User: The target is a resolvase HTH domain-containing protein from Eubacterium.

Target sequence: MDPYEQIRLLEDQLQTKKEYISKLEAQLEAQNSRGAGRKRKLNSKDIELIKSYRAKGCTYAEIAENFGLSVGSVYNYCNH

Starting antibody Fv, with heavy (HC) and light (LC) chains each numbered sequentially: VH: QVQLVQSGAEVKKPGASVKVSCKASGYDFSFHAMNWVRQAPGQGLEWMGWINVFLEKIDYAQKVQGRVTMTADTSTSTAYMDLRSLRSDDTAVYYCARSNIRYAYGMMDVWGQGTTVTVSS VL: DIVMTQTPLSLSVTPGQPASISCKSSQSLVDSEGDTYLYWYLQKPGQPPQLLIYEVSNRFSGVPDRFSGSGSGTDFTLKISRVEAEDVGIYYCMQNLQSPYTFGQGTKVEIK

Folding the sequences together gives this model.
Amino acid sequence: MDPYEQIRLLEDQLQTKKEYISKLEAQLEAQNSRGAGRKRKLNSKDIELIKSYRAKGCTYAEIAENFGLSVGSVYNYCNH
Amino acid sequence: QVQLVQSGAEVKKPGASVKVSCKASGYDFSFHAMNWVRQAPGQGLEWMGWINVFLEKIDYAQKVQGRVTMTADTSTSTAYMDLRSLRSDDTAVYYCARSNIRYAYGMMDVWGQGTTVTVSS
Amino acid sequence: DIVMTQTPLSLSVTPGQPASISCKSSQSLVDSEGDTYLYWYLQKPGQPPQLLIYEVSNRFSGVPDRFSGSGSGTDFTLKISRVEAEDVGIYYCMQNLQSPYTFGQGTKVEIK
Repeated sequence: MDPYEQIRLLEDQLQTKKEYISKLEAQLEAQNSRGAGRKRKLNSKDIELIKSYRAKGCTYAEIAENFGLSVGSVYNYCNH
Repeated sequence: QVQLVQSGAEVKKPGASVKVSCKASGYDFSFHAMNWVRQAPGQGLEWMGWINVFLEKIDYAQKVQGRVTMTADTSTSTAYMDLRSLRSDDTAVYYCARSNIRYAYGMMDVWGQGTTVTVSS
Repeated sequence: DIVMTQTPLSLSVTPGQPASISCKSSQSLVDSEGDTYLYWYLQKPGQPPQLLIYEVSNRFSGVPDRFSGSGSGTDFTLKISRVEAEDVGIYYCMQNLQSPYTFGQGTKVEIK
């Protein structure tokens, strides 16, 4: 693997870890707050669309911003 | 704040082509599919297809496949629908409509004002 | 193609009275995961369509709670509990379960 590809991979891994930390923070916030910012459940087509953007190289943060979701929600849809 | 502004009315002869533009503002253009829907005078709505620029996907309704080309220019946030070999039954108002991906919607939530295309000899 | 059939095609309503619109699809709008792809749009006179209801029963942002959607499988209903003058227009059901996306014929609602 050439050095530029390795750098890109490491940057993506770092971004993923930052996104996972944001997910954990969102989970902790949800434990401490009832009714705040409740999101509607996405249908199967919405979930497949999110996965398609992830497969095309969007970060969890980019998807979350464009879909109006938390990073933790996007992570869950892509991995569960 | 989200707006779709379409090009002006067109009058065409049978066999000609028309290209309708739809300029988007107030959102991330490439991450939202753009639909095209037409409405003949006194008739209902007919979906023509959609384009998703980021995913590089297009889906044309079979009825117009072969005569329609949907494109987009991300530098100007403008979608285009080019309909060729026009017939009198292509006379309609043509709408662009954004597929919503914000707040978990996958439906047409914002529509352009419509472009009247008249095909007559 | 999934055919969407609306009844009635025209409805004249006294202000303040309820209205009900039926939409029937030629096949189930439910996918293998249990999600249903049925939507309602309103086209007011001289305006483009606007979204009212998504996924059978969910009101879109800013839609008054006098609008409600229900149904399952192939049979769907839009109800207006108390029709107001601004509710005049043509109501369309629509499916996006499969391409091509298809609309019902429309139901024109008028005030008498």

Reply: All structures and effects described here are computed predictions, untested by experiment.

User: The first step is LC Asn96 to Trp, in CDR-L3, where the backbone hydrogen-bonds to target Lys45. Could it cost the binder some grip?

Reply: No, the predicted grip stays about as before. Trp only grazes target Lys45, so that hydrogen bond seems dispensable. The starting design remains the parent sequence.

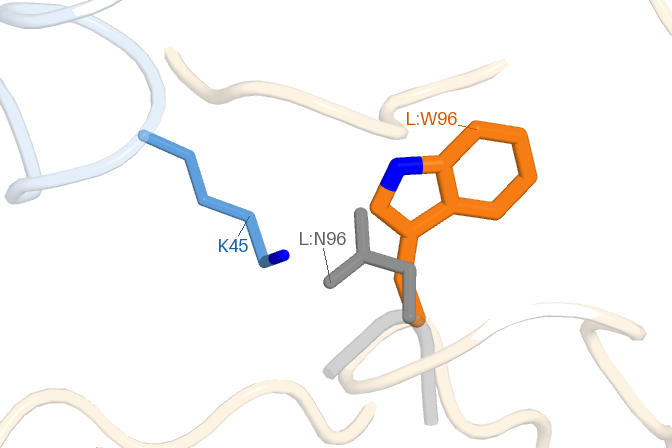
LC Asn96 to Trp near target Lys45, with the old side chain gray, the new one orange and target residues blue. The close-ups each come from a single predicted structure, whose polar contacts are dashed; only those that persist from model to model count as bonds in the text.

User: LC Glu33, in CDR-L1, rests against target Ser44. Could you help me understand how Glu33 to Arg affects recognition?

Reply: Modelled recognition looks essentially the same. Arg keeps the contact and hydrogen-bonds to target Ser44, suggesting that either charge is tolerated. Glu stays.

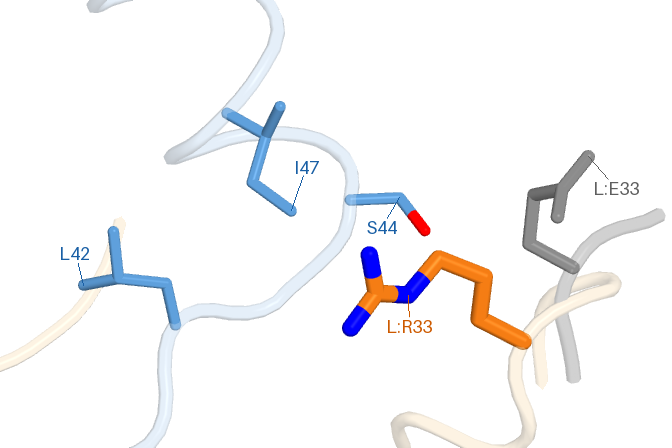
LC Glu33 to Arg near target Leu42, Ser44 and Ile47.

User: HC Gly106, in CDR-H3, has no stable target contact. Tell me what Gly106 to Arg does to affinity.

Reply: It raises predicted affinity greatly and enters the parent sequence. Arg forms a salt bridge with target Asp46, and the binder repositions. HC Phe31, Ile101 and Ala104 gain contacts with target Glu62, Tyr53 and Lys45, respectively, while some LC contacts with target Asn43 disappear. Both the charge pairing and the new fit may contribute.

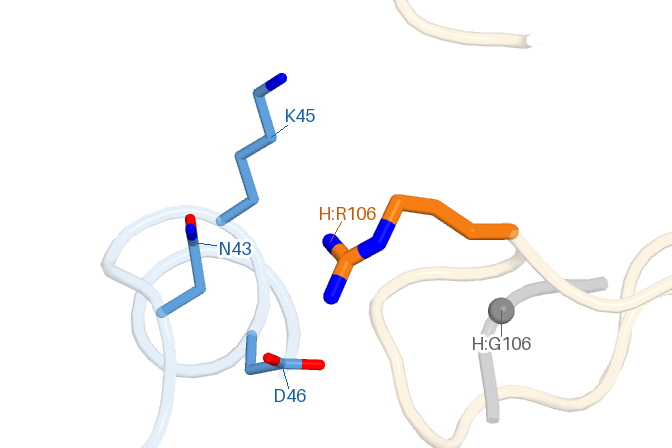
HC Gly106 to Arg near target Asn43, Lys45 and Asp46, with the old binder overlaid on the new pose.

User: HC Phe54, in CDR-H2, touches target Tyr53, Lys56 and Cys58, while HC Ile101, in CDR-H3, touches target Tyr53, Asn66 and Phe67. What's the likely effect of Phe54 to Leu together with Ile101 to Pro?

Reply: A predicted loss in binding, so neither is kept. Leu retains only target Tyr53, and Pro only target Phe67. Reduced hydrophobic coverage is a plausible cause, and proline may constrain the loop, but the two effects cannot be separated.

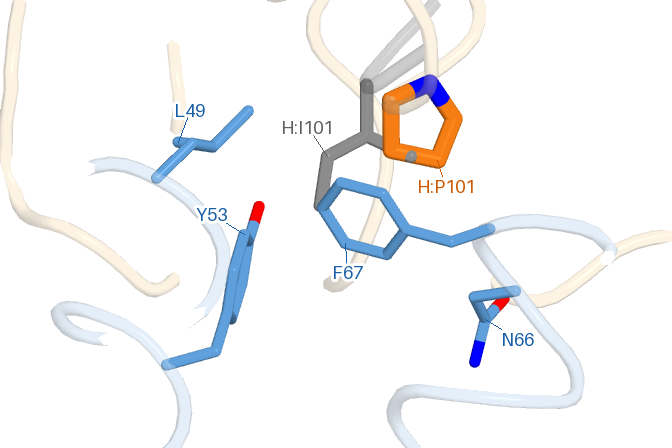
HC Ile101 to Pro near target Leu49, Tyr53, Asn66 and Phe67.

User: Could HC Ile101 to Phe, at that same patch, loosen the grip?

Reply: No, the computed grip holds about level, and Ile stays. Phe keeps target Tyr53 and Phe67 and trades Asn66 for Leu49, while HC Ala104 loses contacts with target Lys45 and Asp46. The gains and losses may cancel.

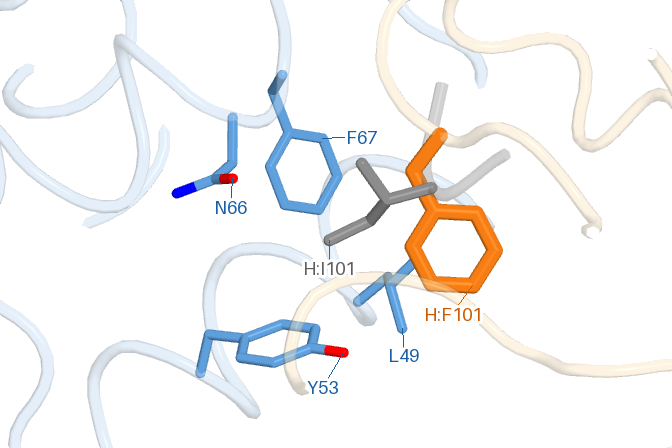
HC Ile101 to Phe near target Leu49, Tyr53, Asn66 and Phe67.

User: HC Leu55, in CDR-H2, lies against target Ser52 and Tyr53. I wonder how Leu55 to Glu affects recognition.

Reply: Predicted recognition suffers badly, so Leu stays. Glu touches only target Tyr53, and neighbouring HC Glu56 loses its salt bridge to target Lys56. A carboxylate probably pays heavily for shedding water in a spot suited to a nonpolar side chain.

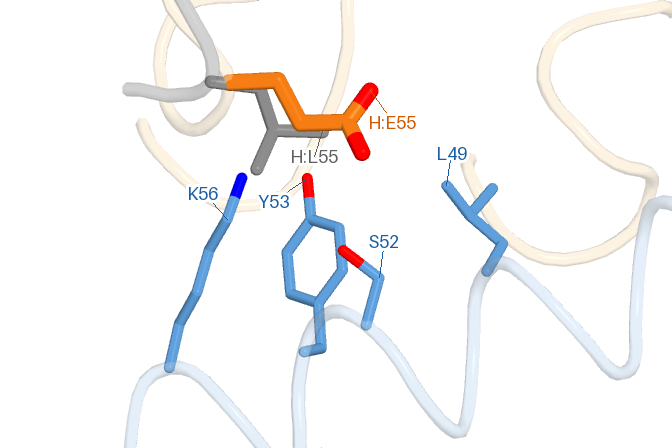
HC Leu55 to Glu near target Leu49, Ser52, Tyr53 and Lys56, with the old binder overlaid on the new pose.

User: LC Asp31, in CDR-L1, hydrogen-bonds to target Asn43. Tell me what Asp31 to Asn does to affinity.

Reply: It lowers predicted affinity sharply and is dropped. Asn hardly reaches target Asn43, and HC Ser30 and Ala104 lose backbone hydrogen bonds to target Tyr53 and Asp46. Asp and Asn are similar in size, so the charge, which makes Asp a stronger hydrogen-bond acceptor, probably matters.

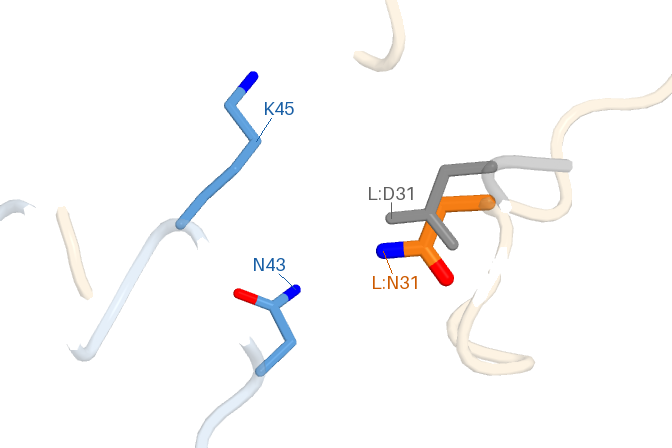
LC Asp31 to Asn near target Asn43 and Lys45.

User: HC Ala104, in CDR-H3, touches target Lys45 and Asp46, with a backbone hydrogen bond to the latter. What's the likely effect of Ala104 to Gly?

Reply: Binding is expected to weaken, so Ala stays. The Gly backbone bonds to target Arg40 instead, and the binder settles differently. Removing the methyl group may cost packing and make the loop too flexible.

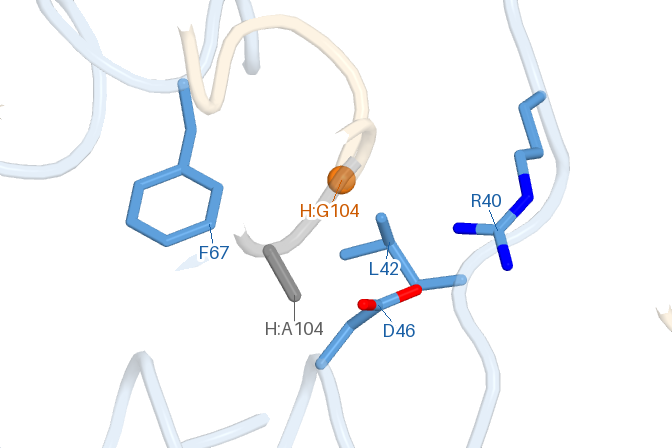
HC Ala104 to Gly near target Arg40, Leu42, Asp46 and Phe67, with the old binder overlaid on the new pose.

User: HC Ser30, in CDR-H1, hydrogen-bonds through its backbone to target Tyr53. Could Ser30 to Arg cost some grip?

Reply: No, the predicted grip tightens. Arg preserves the backbone bond and adds a salt bridge to target Glu62. The likely benefit is a long, positive side chain reaching an acid that Ser cannot. It joins HC Arg106 in the parent sequence.

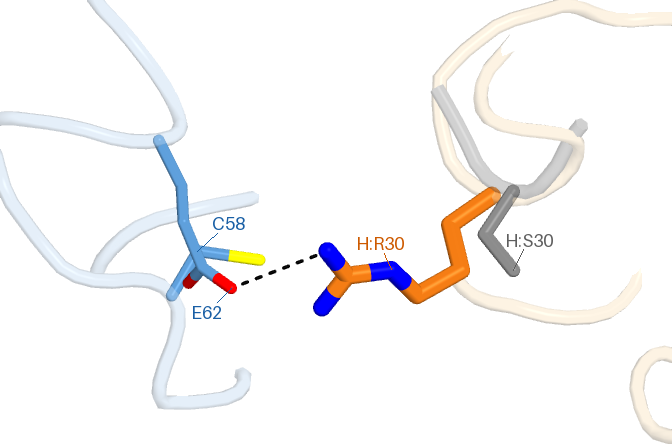
HC Ser30 to Arg near target Cys58 and Glu62.

User: HC Phe31, in CDR-H1, contacts target Tyr53, Cys58, Glu62, Ile63 and Asn66. HC Arg102, in CDR-H3, salt-bridges to target Asp46 and lies against target Phe67, hydrogen-bonding to its backbone. How does Phe31 to Gln plus Arg102 to Asn affect recognition?

Reply: Modelled recognition suffers greatly, and both are dropped. Gln hydrogen-bonds to target Asn66 and, through its backbone, to Tyr53, but loses Glu62 and Ile63. Asn merely touches target Phe67. The new polar bonds apparently cannot replace aromatic packing and a salt bridge, though each mutation's share is unknown.

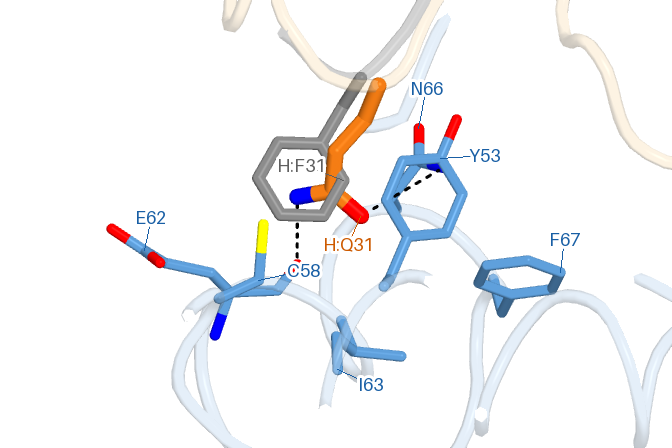
HC Phe31 to Gln near target Tyr53, Cys58, Glu62, Ile63, Asn66 and Phe67, with the old binder overlaid on the new pose.

User: HC Tyr103, in CDR-H3, leans on target Lys45 and Leu49, and its backbone bonds to target Asp46. Tell me what Tyr103 to Thr does to affinity.

Reply: It leaves predicted affinity about unchanged. Thr keeps the backbone bond but loses the packing, suggesting that the ring adds little. The parent sequence retains Tyr.

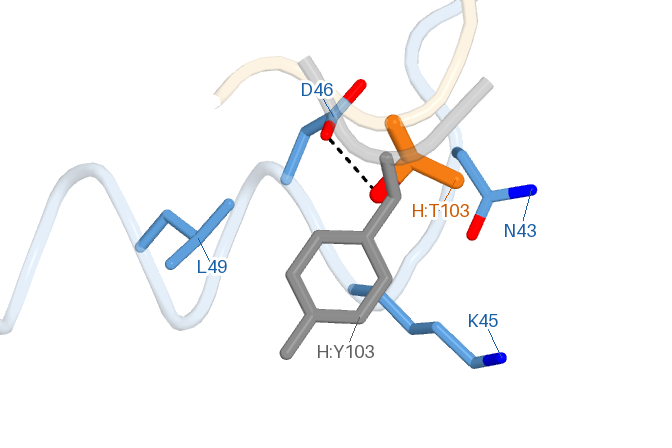
HC Tyr103 to Thr near target Asn43, Lys45, Asp46 and Leu49.

User: HC Tyr105, in the same loop, makes no lasting target contact. What's the likely effect of Tyr105 to Thr?

Reply: No real change is predicted. Thr does not engage the target either, which probably explains the tolerance. Tyr stays.

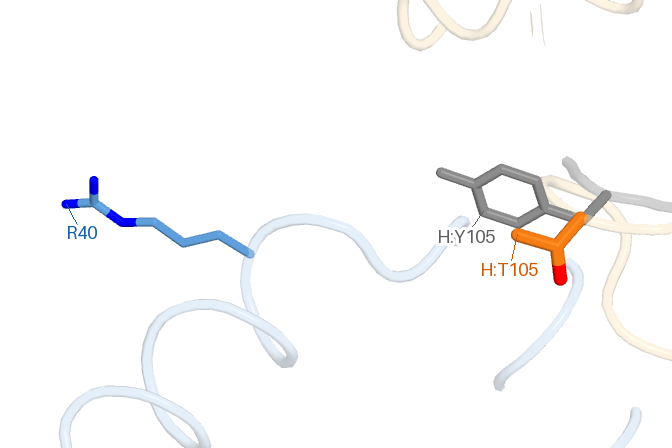
HC Tyr105 to Thr, shown with target Arg40.

User: In the current parent sequence, HC Ala104 only brushes target Asp46, and HC Arg106 no longer has a stable target contact. Could Ala104 to Ile together with Arg106 to Gly cost some grip?

Reply: No, the computed grip tightens, and both are carried forward. Ile settles against target Asn43, LC Glu55 gains a salt bridge to target Arg40, and the HC Phe31 backbone bonds to target Tyr53, although HC Arg102 loses its bond to the target Phe67 backbone. Moving bulk along the loop may improve its fit, with little lost by removing a disengaged Arg, but neither mutation can be credited alone.

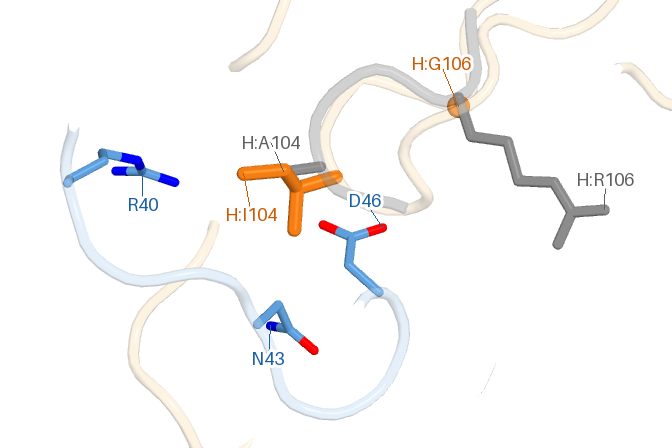
HC Ala104 to Ile and Arg106 to Gly near target Arg40, Asn43 and Asp46.

User: HC Tyr103 still touches target Lys45 and Leu49 and bonds to Asp46. I wonder how Tyr103 to Thr affects recognition in this altered loop.

Reply: Predicted recognition looks essentially the same, and Tyr stays. This time the binder shifts and Thr scarcely meets target Asp46. The contacts do not explain why that costs so little.

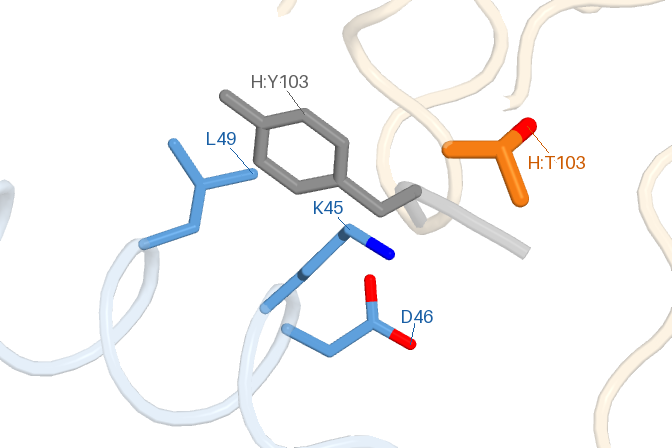
HC Tyr103 to Thr near target Lys45, Asp46 and Leu49.

User: HC Met107, in CDR-H3, has no persistent target contact. Tell me what Met107 to Ala does to affinity.

Reply: It leaves computed affinity about level, and Met stays. Ala makes no stable contact either. LC Asp35 and Glu55 lose their salt bridges to target Arg40, hinting that these contribute little.

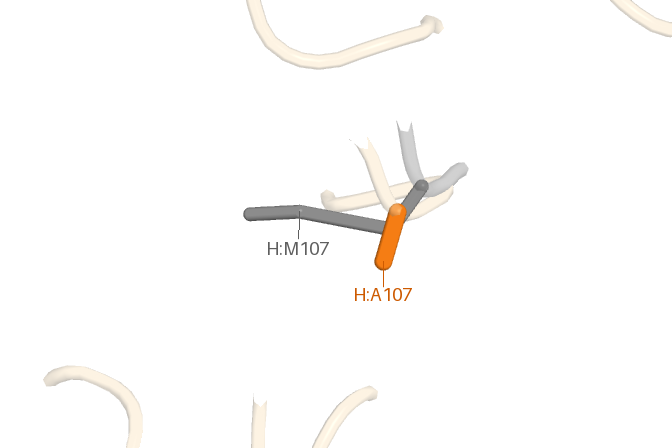
HC Met107 to Ala, with no target residue close enough to draw.

User: HC Leu55 still sits against target Ser52 and Tyr53. What's the likely effect of Leu55 to Phe?

Reply: A predicted loss in binding, so Leu stays. Phe additionally reaches target Leu49 and Lys56, but the binder moves, breaking the salt bridges from HC Glu56 to target Lys56 and LC Asp35 to target Arg40. The ring may be too bulky. Both Glu and Phe here disrupt the bridge to target Lys56, suggesting that Leu helps preserve it.

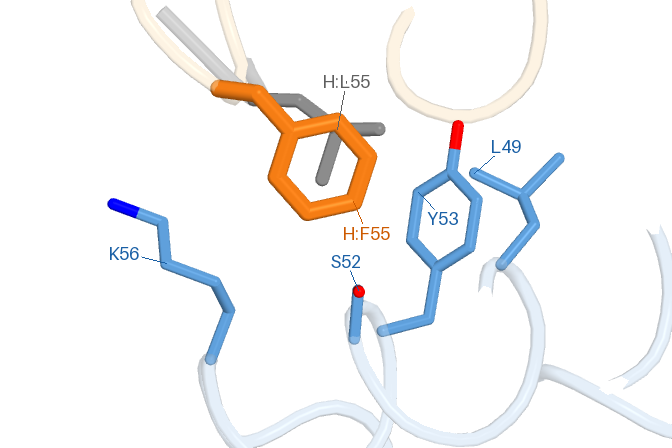
HC Leu55 to Phe near target Leu49, Ser52, Tyr53 and Lys56, with the old binder overlaid on the new pose.

User: Which design ranks best overall?

Reply: The one carrying HC Ser30 to Arg and HC Ala104 to Ile, with HC position 106 back at Gly. It is predicted to bind far better than the start, with a confidently modelled interface.

Its sequence: VH: QVQLVQSGAEVKKPGASVKVSCKASGYDFRFHAMNWVRQAPGQGLEWMGWINVFLEKIDYAQKVQGRVTMTADTSTSTAYMDLRSLRSDDTAVYYCARSNIRYIYGMMDVWGQGTTVTVSS VL: DIVMTQTPLSLSVTPGQPASISCKSSQSLVDSEGDTYLYWYLQKPGQPPQLLIYEVSNRFSGVPDRFSGSGSGTDFTLKISRVEAEDVGIYYCMQNLQSPYTFGQGTKVEIK

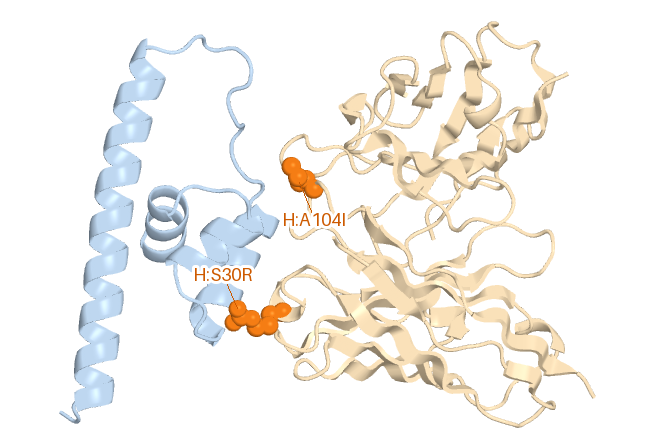
The whole final complex, with the target pale blue, the binder pale orange and the changed side chains, HC Arg30 and Ile104, as orange spheres.

User: What does this target want from a binder?

Reply: The predictions favor hydrophobic coverage around target Tyr53, Cys58, Ile63 and Phe67, supplied by aromatic HC Phe31 and Phe54, medium-sized aliphatic HC Leu55, and Ile or Phe at HC 101. Around that patch they favor complementary charges: HC Arg30 with target Glu62, HC Glu56 with target Lys56, and HC Arg102 with target Asp46.

At target Asn43, they favor acidic LC Asp31 for hydrogen bonding, plus packing from HC Ile104, assessed only alongside HC Gly106. LC 33 and 96 and HC 103, 105 and 107 tolerate the replacements tried.

They argue against Glu or Phe at HC 55, neutralising LC Asp31, and Gly at HC 104, as well as the paired changes that strip contacts from HC 54 and 101 or HC 31 and 102. An added contact appears worthwhile only when the surrounding interface can accommodate it.